# Redesigning a minibinder against RumA

The target is the 23S rRNA (uracil-5-)-methyltransferase RumA from Bacillota.

Target sequence: MKKVEELKEKPDIIILDPPRDGIHPKAIHKIIDFNPEQFIYVSCKPTSLARDLPIFVERGYKVEKVKCVDMFPMTPHVECVTLMSRVEK

Starting minibinder: MSKEEELEKIKKKARIIADFLIENIGLTKVKVKDEDGEKSYSLLEFLIYFKLSKGIPPDILAYKKENNFDYLILIYKGVKEFIKILEKLQ

All structures and binding effects described here are model predictions rather than experimental findings.

## p.Asn24Phe/p.Pro58Glu/p.Tyr63Gly/p.Leu74Ile

Q: What is the predicted effect of these replacements on binding?

A: Negative, strongly so. Binder Asn24, Pro58 and Tyr63 originally only graze the target, Leu74 makes no lasting contact, and the variant cannot be placed reliably. Glycine in strand 3 or the loss of a loop proline may loosen the fold. The starting design remains the template, the best design so far, on which each variant is built.

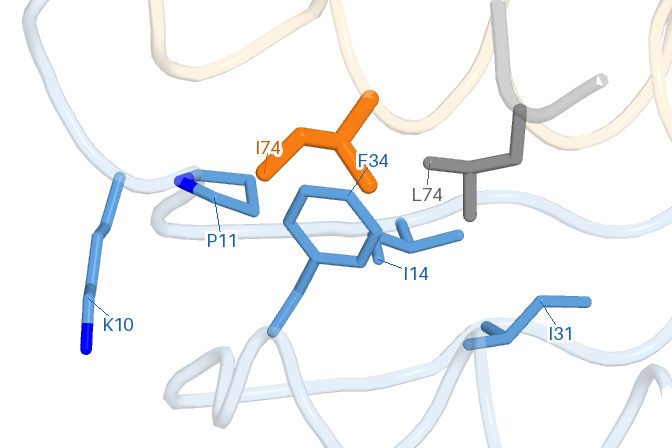
Binder p.Leu74Ile, overlaid on the earlier pose near target Pro11, Ile14 and Phe34, with the old side chain gray, the new one orange and target residues blue. These views use one predicted model apiece and draw its polar contacts as dashes; the discussion ignores those that don't recur across predictions.

## p.Lys12Gln/p.Glu23Ala/p.Lys51Met/p.Ala62Ile

Q: Would swapping the template for this variant improve predicted binding?

A: No, it is a setback, and the template stays. Binder Gln12 loses lysine's hydrogen bond to the target's Met71 backbone, and Met51 loses the salt bridge to target Asp17. Binder Ile62 gains packing against target Pro11 and Ile14, but the pose shifts and helix 1 gives up packing against target Val42 and Val69. The losses plausibly outweigh the gains.

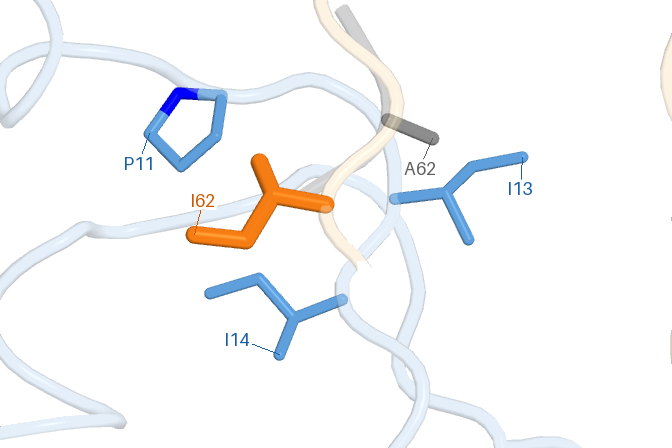
Binder p.Ala62Ile beside target Pro11, Ile13 and Ile14.

## p.Phe20Met/p.Leu21Pro/p.Ala62Gly/p.Leu74Gln

Q: How does modelled binding shift, if at all, with this variant?

A: It shifts far downward, and the variant is dropped. In the template, binder Phe20 lies across target Lys65, Lys67, Val81, Thr82 and Leu83, while binder Leu21 meets target Ile40. No dependable pose survives. Removing the aromatic ring and putting proline inside helix 1 are both plausible causes.

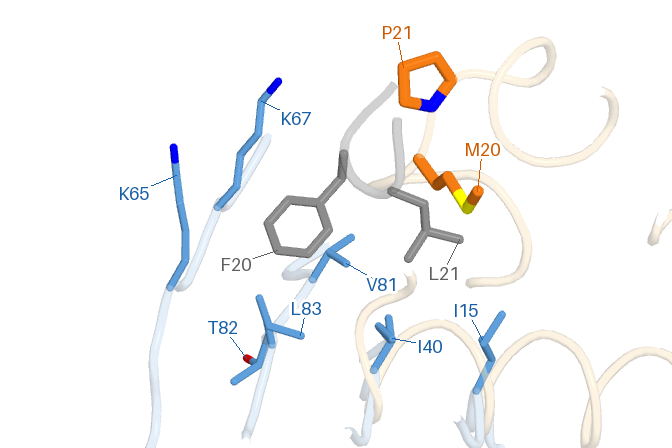
Binder p.Phe20Met/p.Leu21Pro, overlaid on the earlier pose near target Ile40, Val81 and Leu83.

## p.Phe20Trp/p.Asn24Asp/p.Pro58Asn/p.Leu74Ile

Q: What would you expect these replacements to do to binding strength?

A: Probably weaken it greatly, so the template stands. The variant's placement is uncertain, which leaves only inference. Tryptophan may be too bulky for the patch that holds binder Phe20, and replacing binder Pro58 could relax the loop beside target Asp17 and Pro18.

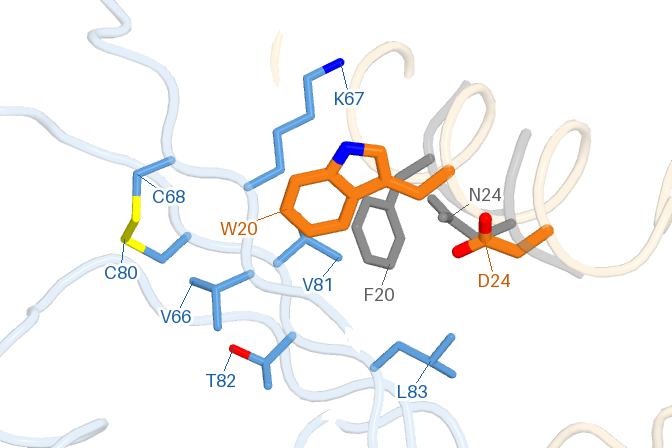
Binder p.Phe20Trp/p.Asn24Asp, overlaid on the earlier pose near target Lys67, Val81 and Leu83.

## p.Phe20Trp/p.Lys65Arg/p.Glu87Ser

Q: Is this variant predicted to be a stronger or weaker binder than the template?

A: Much weaker, and it is set aside. In the template, binder Lys65 rests against target Ile13 and binder Glu87 has no stable partner. The variant finds no convincing pose. Tryptophan at binder position 20 has now fared badly with different companions, which casts suspicion on it without isolating it.

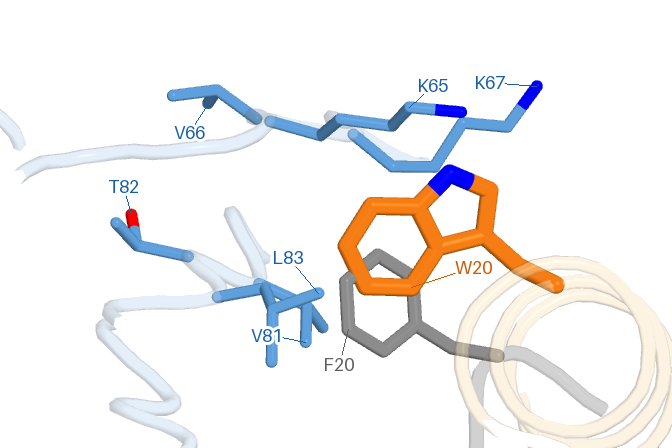
Binder p.Phe20Trp among target Lys65, Lys67, Val81 and Leu83.

## p.Lys13Arg/p.Glu23His

Q: Does this pair rate as positive, negative or null for predicted affinity?

A: Null, most likely, so the template is unchanged. Binder Arg13 keeps lysine's salt bridges to target Asp17 and Glu79 and also reaches target Met71 as the pose shifts. Binder His23 loses only a faint contact with target Lys67. Either positive side chain seems to suit the target's acidic pair.

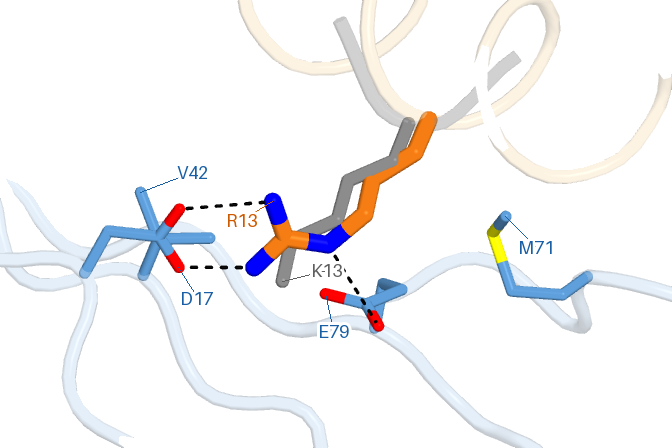
Binder p.Lys13Arg with target Asp17, Val42, Met71 and Glu79.

## p.Lys9Arg/p.Leu61Gly

Q: What is the computed effect of this pair on binding?

A: Negative, and neither replacement is kept. Binder Arg9 leans on target Phe72 just as lysine does, while binder Gly61 loses leucine's light contact with target Ile13 and Ile14. The pose shifts and picks up contacts elsewhere, but a flexible glycine may destabilize strand 3.

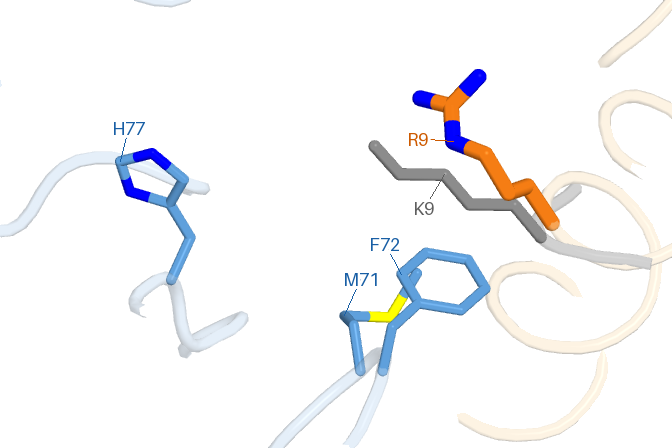
Binder p.Lys9Arg near target Met71, Phe72 and His77.

## p.Ile25Thr/p.Leu61Arg

Q: Would trading the template for this variant improve modelled binding?

A: No, it is a large setback, and the template holds. Binder Ile25 originally sits against target Leu83, and binder Leu61 brushes target Ile13 and Ile14. The variant cannot be positioned with confidence, perhaps because it brings a polar and a charged side chain to these nonpolar surfaces.

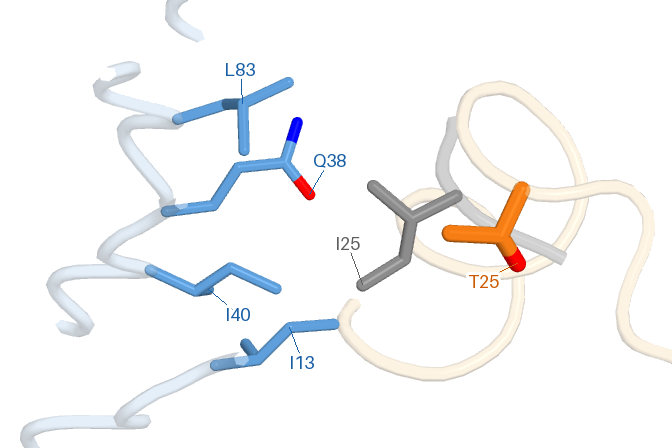
Binder p.Ile25Thr near target Ile13, Gln38, Ile40 and Leu83.

## p.Lys12Glu/p.Leu61Ile

Q: Does predicted binding shift with these replacements, and if so, which way?

A: It doesn't shift appreciably, so the template stays. Binder Glu12 still touches target Met71 but loses the hydrogen bond to its backbone. In the altered pose, binder Ile61 forms a main-chain hydrogen bond with target Ile15, consistent with isoleucine's liking for strands. Loss and gain may cancel, or both may be small.

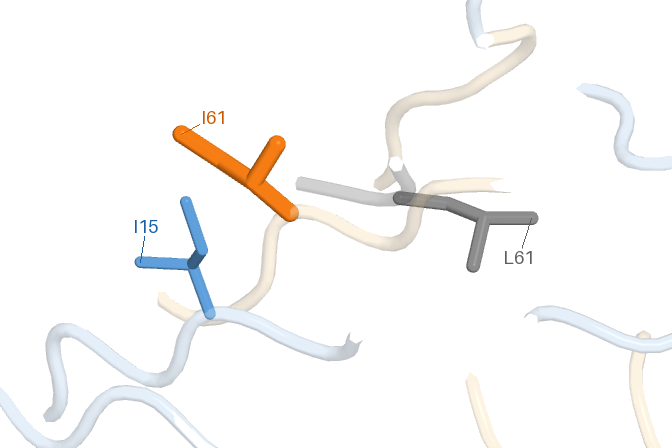
Binder p.Leu61Ile beside target Ile15, with the old binder overlaid on the new pose.

## p.Phe20Arg/p.Asn24Ala

Q: What, if anything, should we expect this pair to do to binding strength?

A: Probably weaken it severely, and it is discarded. No trustworthy pose emerges. Arginine would replace the ring of binder Phe20 with a positive charge near target Lys65 and Lys67. That seems a likelier cause than trimming binder Asn24, which only skims the surface.

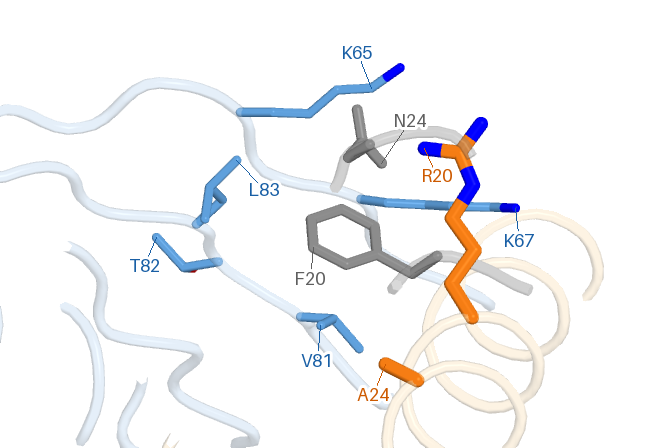
Binder p.Phe20Arg/p.Asn24Ala, overlaid on the earlier pose near target Lys65, Lys67 and Leu83.

## p.Ile60Phe/p.Ala62Lys/p.Tyr63Leu/p.Ile83Leu

Q: Is this a stronger or weaker binder than the template, as modelled?

A: Far weaker, so nothing carries forward. Binder Ile60, Ala62 and Tyr63 originally make glancing contact along target Pro11 to Ile15, and the variant has no reliable placement. Binder Lys62 might put a charge in a largely nonpolar spot, but the contacts do not settle the cause.

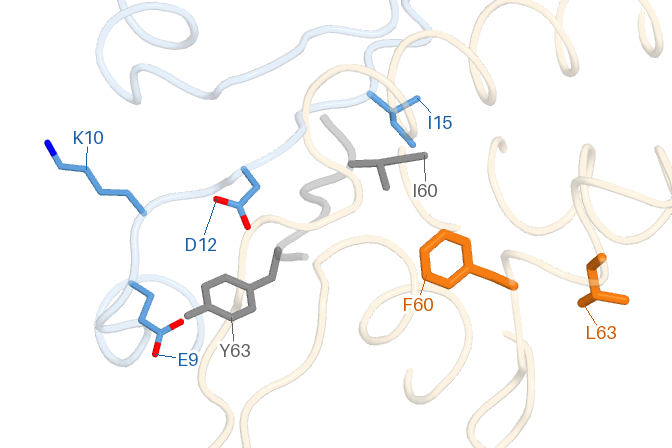
Binder p.Ile60Phe/p.Tyr63Leu, overlaid on the earlier pose near target Glu9, Lys10, Asp12 and Ile15.

## p.Ile25Tyr/p.Ile60Phe

Q: For computed affinity, is this pair positive, negative or null?

A: Null, most likely, and the template is retained. Binder Tyr25 trades target Leu83 for Ile13 and Gln38, hydrogen bonding to the latter. Binder Phe60 nestles against target Ile14, Leu16, Ile31 and Phe34, whereas isoleucine makes only slight contact. Both rings seem to fit, though the contacts don't explain why the extra packing brings no gain.

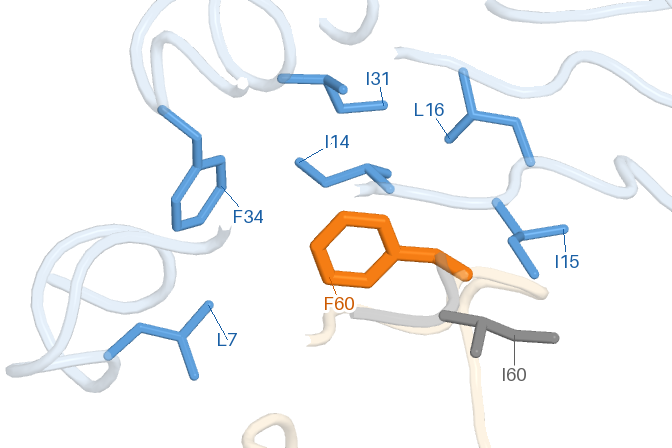
Binder p.Ile60Phe among target Ile14, Leu16, Ile31 and Phe34.

## p.Phe20Ile/p.Leu61Gln/p.Tyr63Gln/p.Leu72Ala

Q: How do these replacements affect predicted binding?

A: Negatively, by a wide margin, and the template stays. The variant has no well-defined pose. Isoleucine may cover less of the target than the flat ring of binder Phe20, while the other replacements strip nonpolar bulk from binder strands 3 and 4. Their effects cannot be separated.

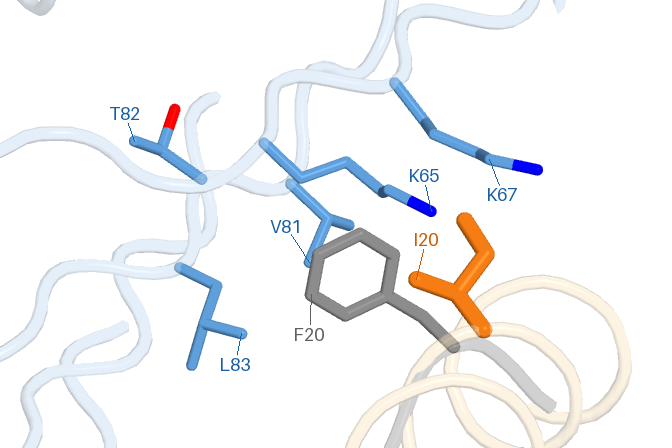
Binder p.Phe20Ile near target Lys65, Lys67, Val81 and Leu83.

## p.Asp59Ala/p.Lys65Arg

Q: Would adopting this variant improve predicted binding to the target?

A: Yes, it is an improvement and becomes the template. Binder Arg65 exchanges lysine's contact with target Ile13 for a salt bridge to target Glu9. The pose shifts, bringing binder Tyr63 against target Glu9 and Lys10 and drawing binder Ile25 off target Leu83.

Binder Ala59, like the aspartate before it, only grazes target Ile15 and Leu16. Removing a negative charge beside these nonpolar residues and target Asp17 may help, although neither replacement is tested alone.

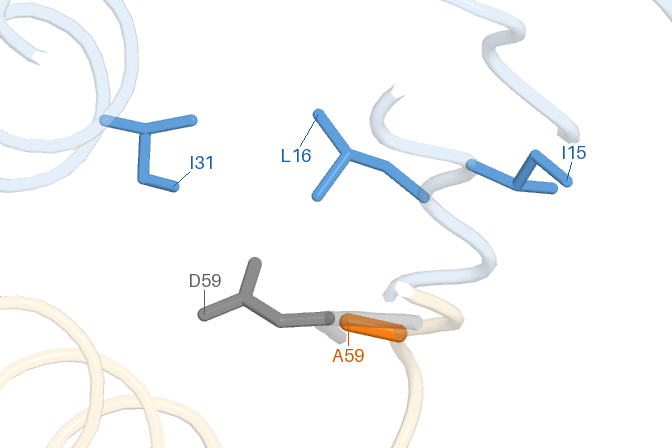
Binder p.Asp59Ala near target Ile15, Leu16 and Ile31.

## p.Leu27Ile/p.Ala62His/p.Tyr63Phe

Q: Which way, if any, does modelled binding shift with this variant?

A: It shifts upward, and all three replacements join the template. Binder Phe63 leaves tyrosine's site around target Glu9, lies against target Ile15, and takes over binder Ala62's backbone hydrogen bonds to target Asp12 and Ile13. Binder His62 settles against target Pro11, Ile14 and Phe34, while binder Ile27 loses a faint contact with target Ile15.

Strand 3 appears to slide into a new register: binder Ala59 now pairs with the backbone of target Asp17, and binder Ile60 releases that of target Ile15. Binder Glu23 also gains a salt bridge to target Lys67. The benefit may come from this whole rearrangement.

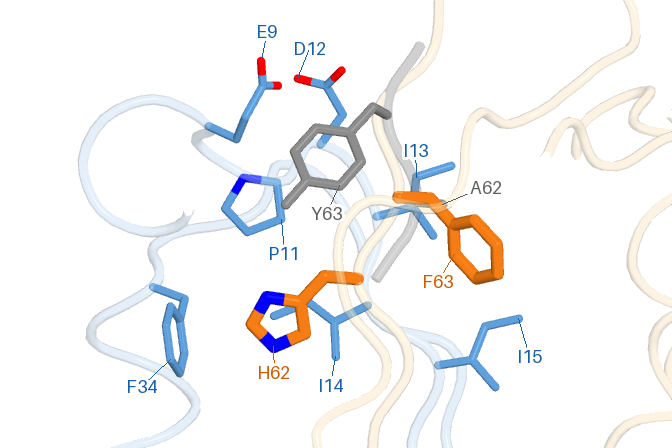
Binder p.Ala62His/p.Tyr63Phe beside target Pro11 to Ile15 and Phe34.

## p.Leu21Ile/p.Ile25Leu/p.Lys31Ile/p.Lys51Tyr

Q: What would you expect this set to do to binding strength, if anything?

A: Probably strengthen it, and it becomes the template. Binder Tyr51 replaces lysine's salt bridge to target Asp17 with a hydrogen bond. Binder Ile21 keeps the contact with target Ile40, binder Leu25 sits more loosely by target Leu83, and binder position 31 still has no steady partner.

These local changes do not clearly explain the gain. It may reflect new packing elsewhere, where binder Phe20, Pro57 and Leu86 meet target Ile40, Asp17 and Ile31, respectively.

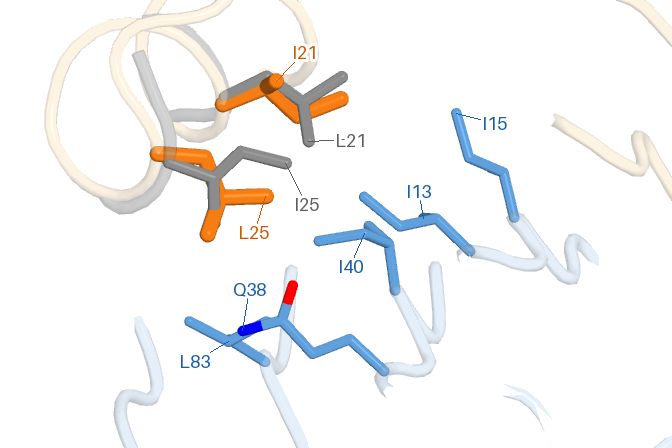
Binder p.Leu21Ile/p.Ile25Leu near target Ile13, Gln38, Ile40 and Leu83.

## The final design

The best design carries p.Leu21Ile/p.Ile25Leu/p.Leu27Ile/p.Lys31Ile/p.Lys51Tyr/p.Asp59Ala/p.Ala62His/p.Tyr63Phe/p.Lys65Arg. It is predicted to bind far better than the starting design, with a confidently modelled interface.

Final sequence: MSKEEELEKIKKKARIIADFIIENLGITKVIVKDEDGEKSYSLLEFLIYFYLSKGIPPAILHFKRENNFDYLILIYKGVKEFIKILEKLQ

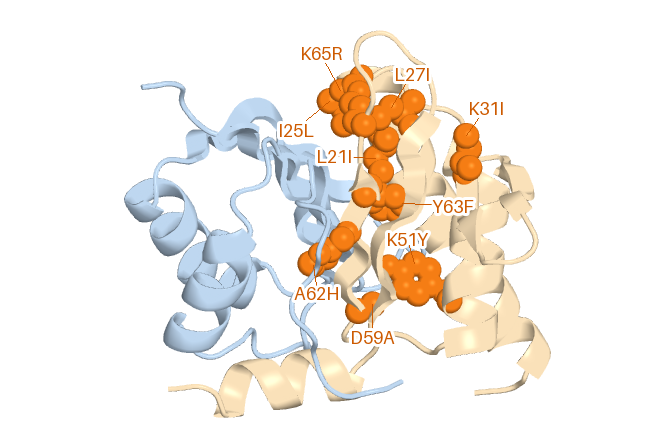
The final complex, with the target pale blue, the binder pale orange and side chains that differ from the start as orange spheres.

## What this target wants from a binder

On binder helix 1, the predictions favor phenylalanine at position 20, spread over the target patch around Val81 and Leu83. Aliphatic residues at binder positions 16, 17 and 21 cover target Val69, Val42 and Ile40. A positive side chain at binder position 13 suits target Asp17 and Glu79, and a hydrogen bond donor at binder position 51 also engages that aspartate.

The predictions also favor pairing binder strand 3 with the target backbone from Asp12 to Asp17. The best arrangement has a small, uncharged residue at binder position 59, nonpolar ones at 60 and 61, histidine and phenylalanine at 62 and 63, and arginine at 65.

They disfavor replacing binder Phe20, putting proline in helix 1 or glycine in strand 3, and placing polar or charged residues at binder position 61. Because every variant combines replacements, each of these preferences remains an inference.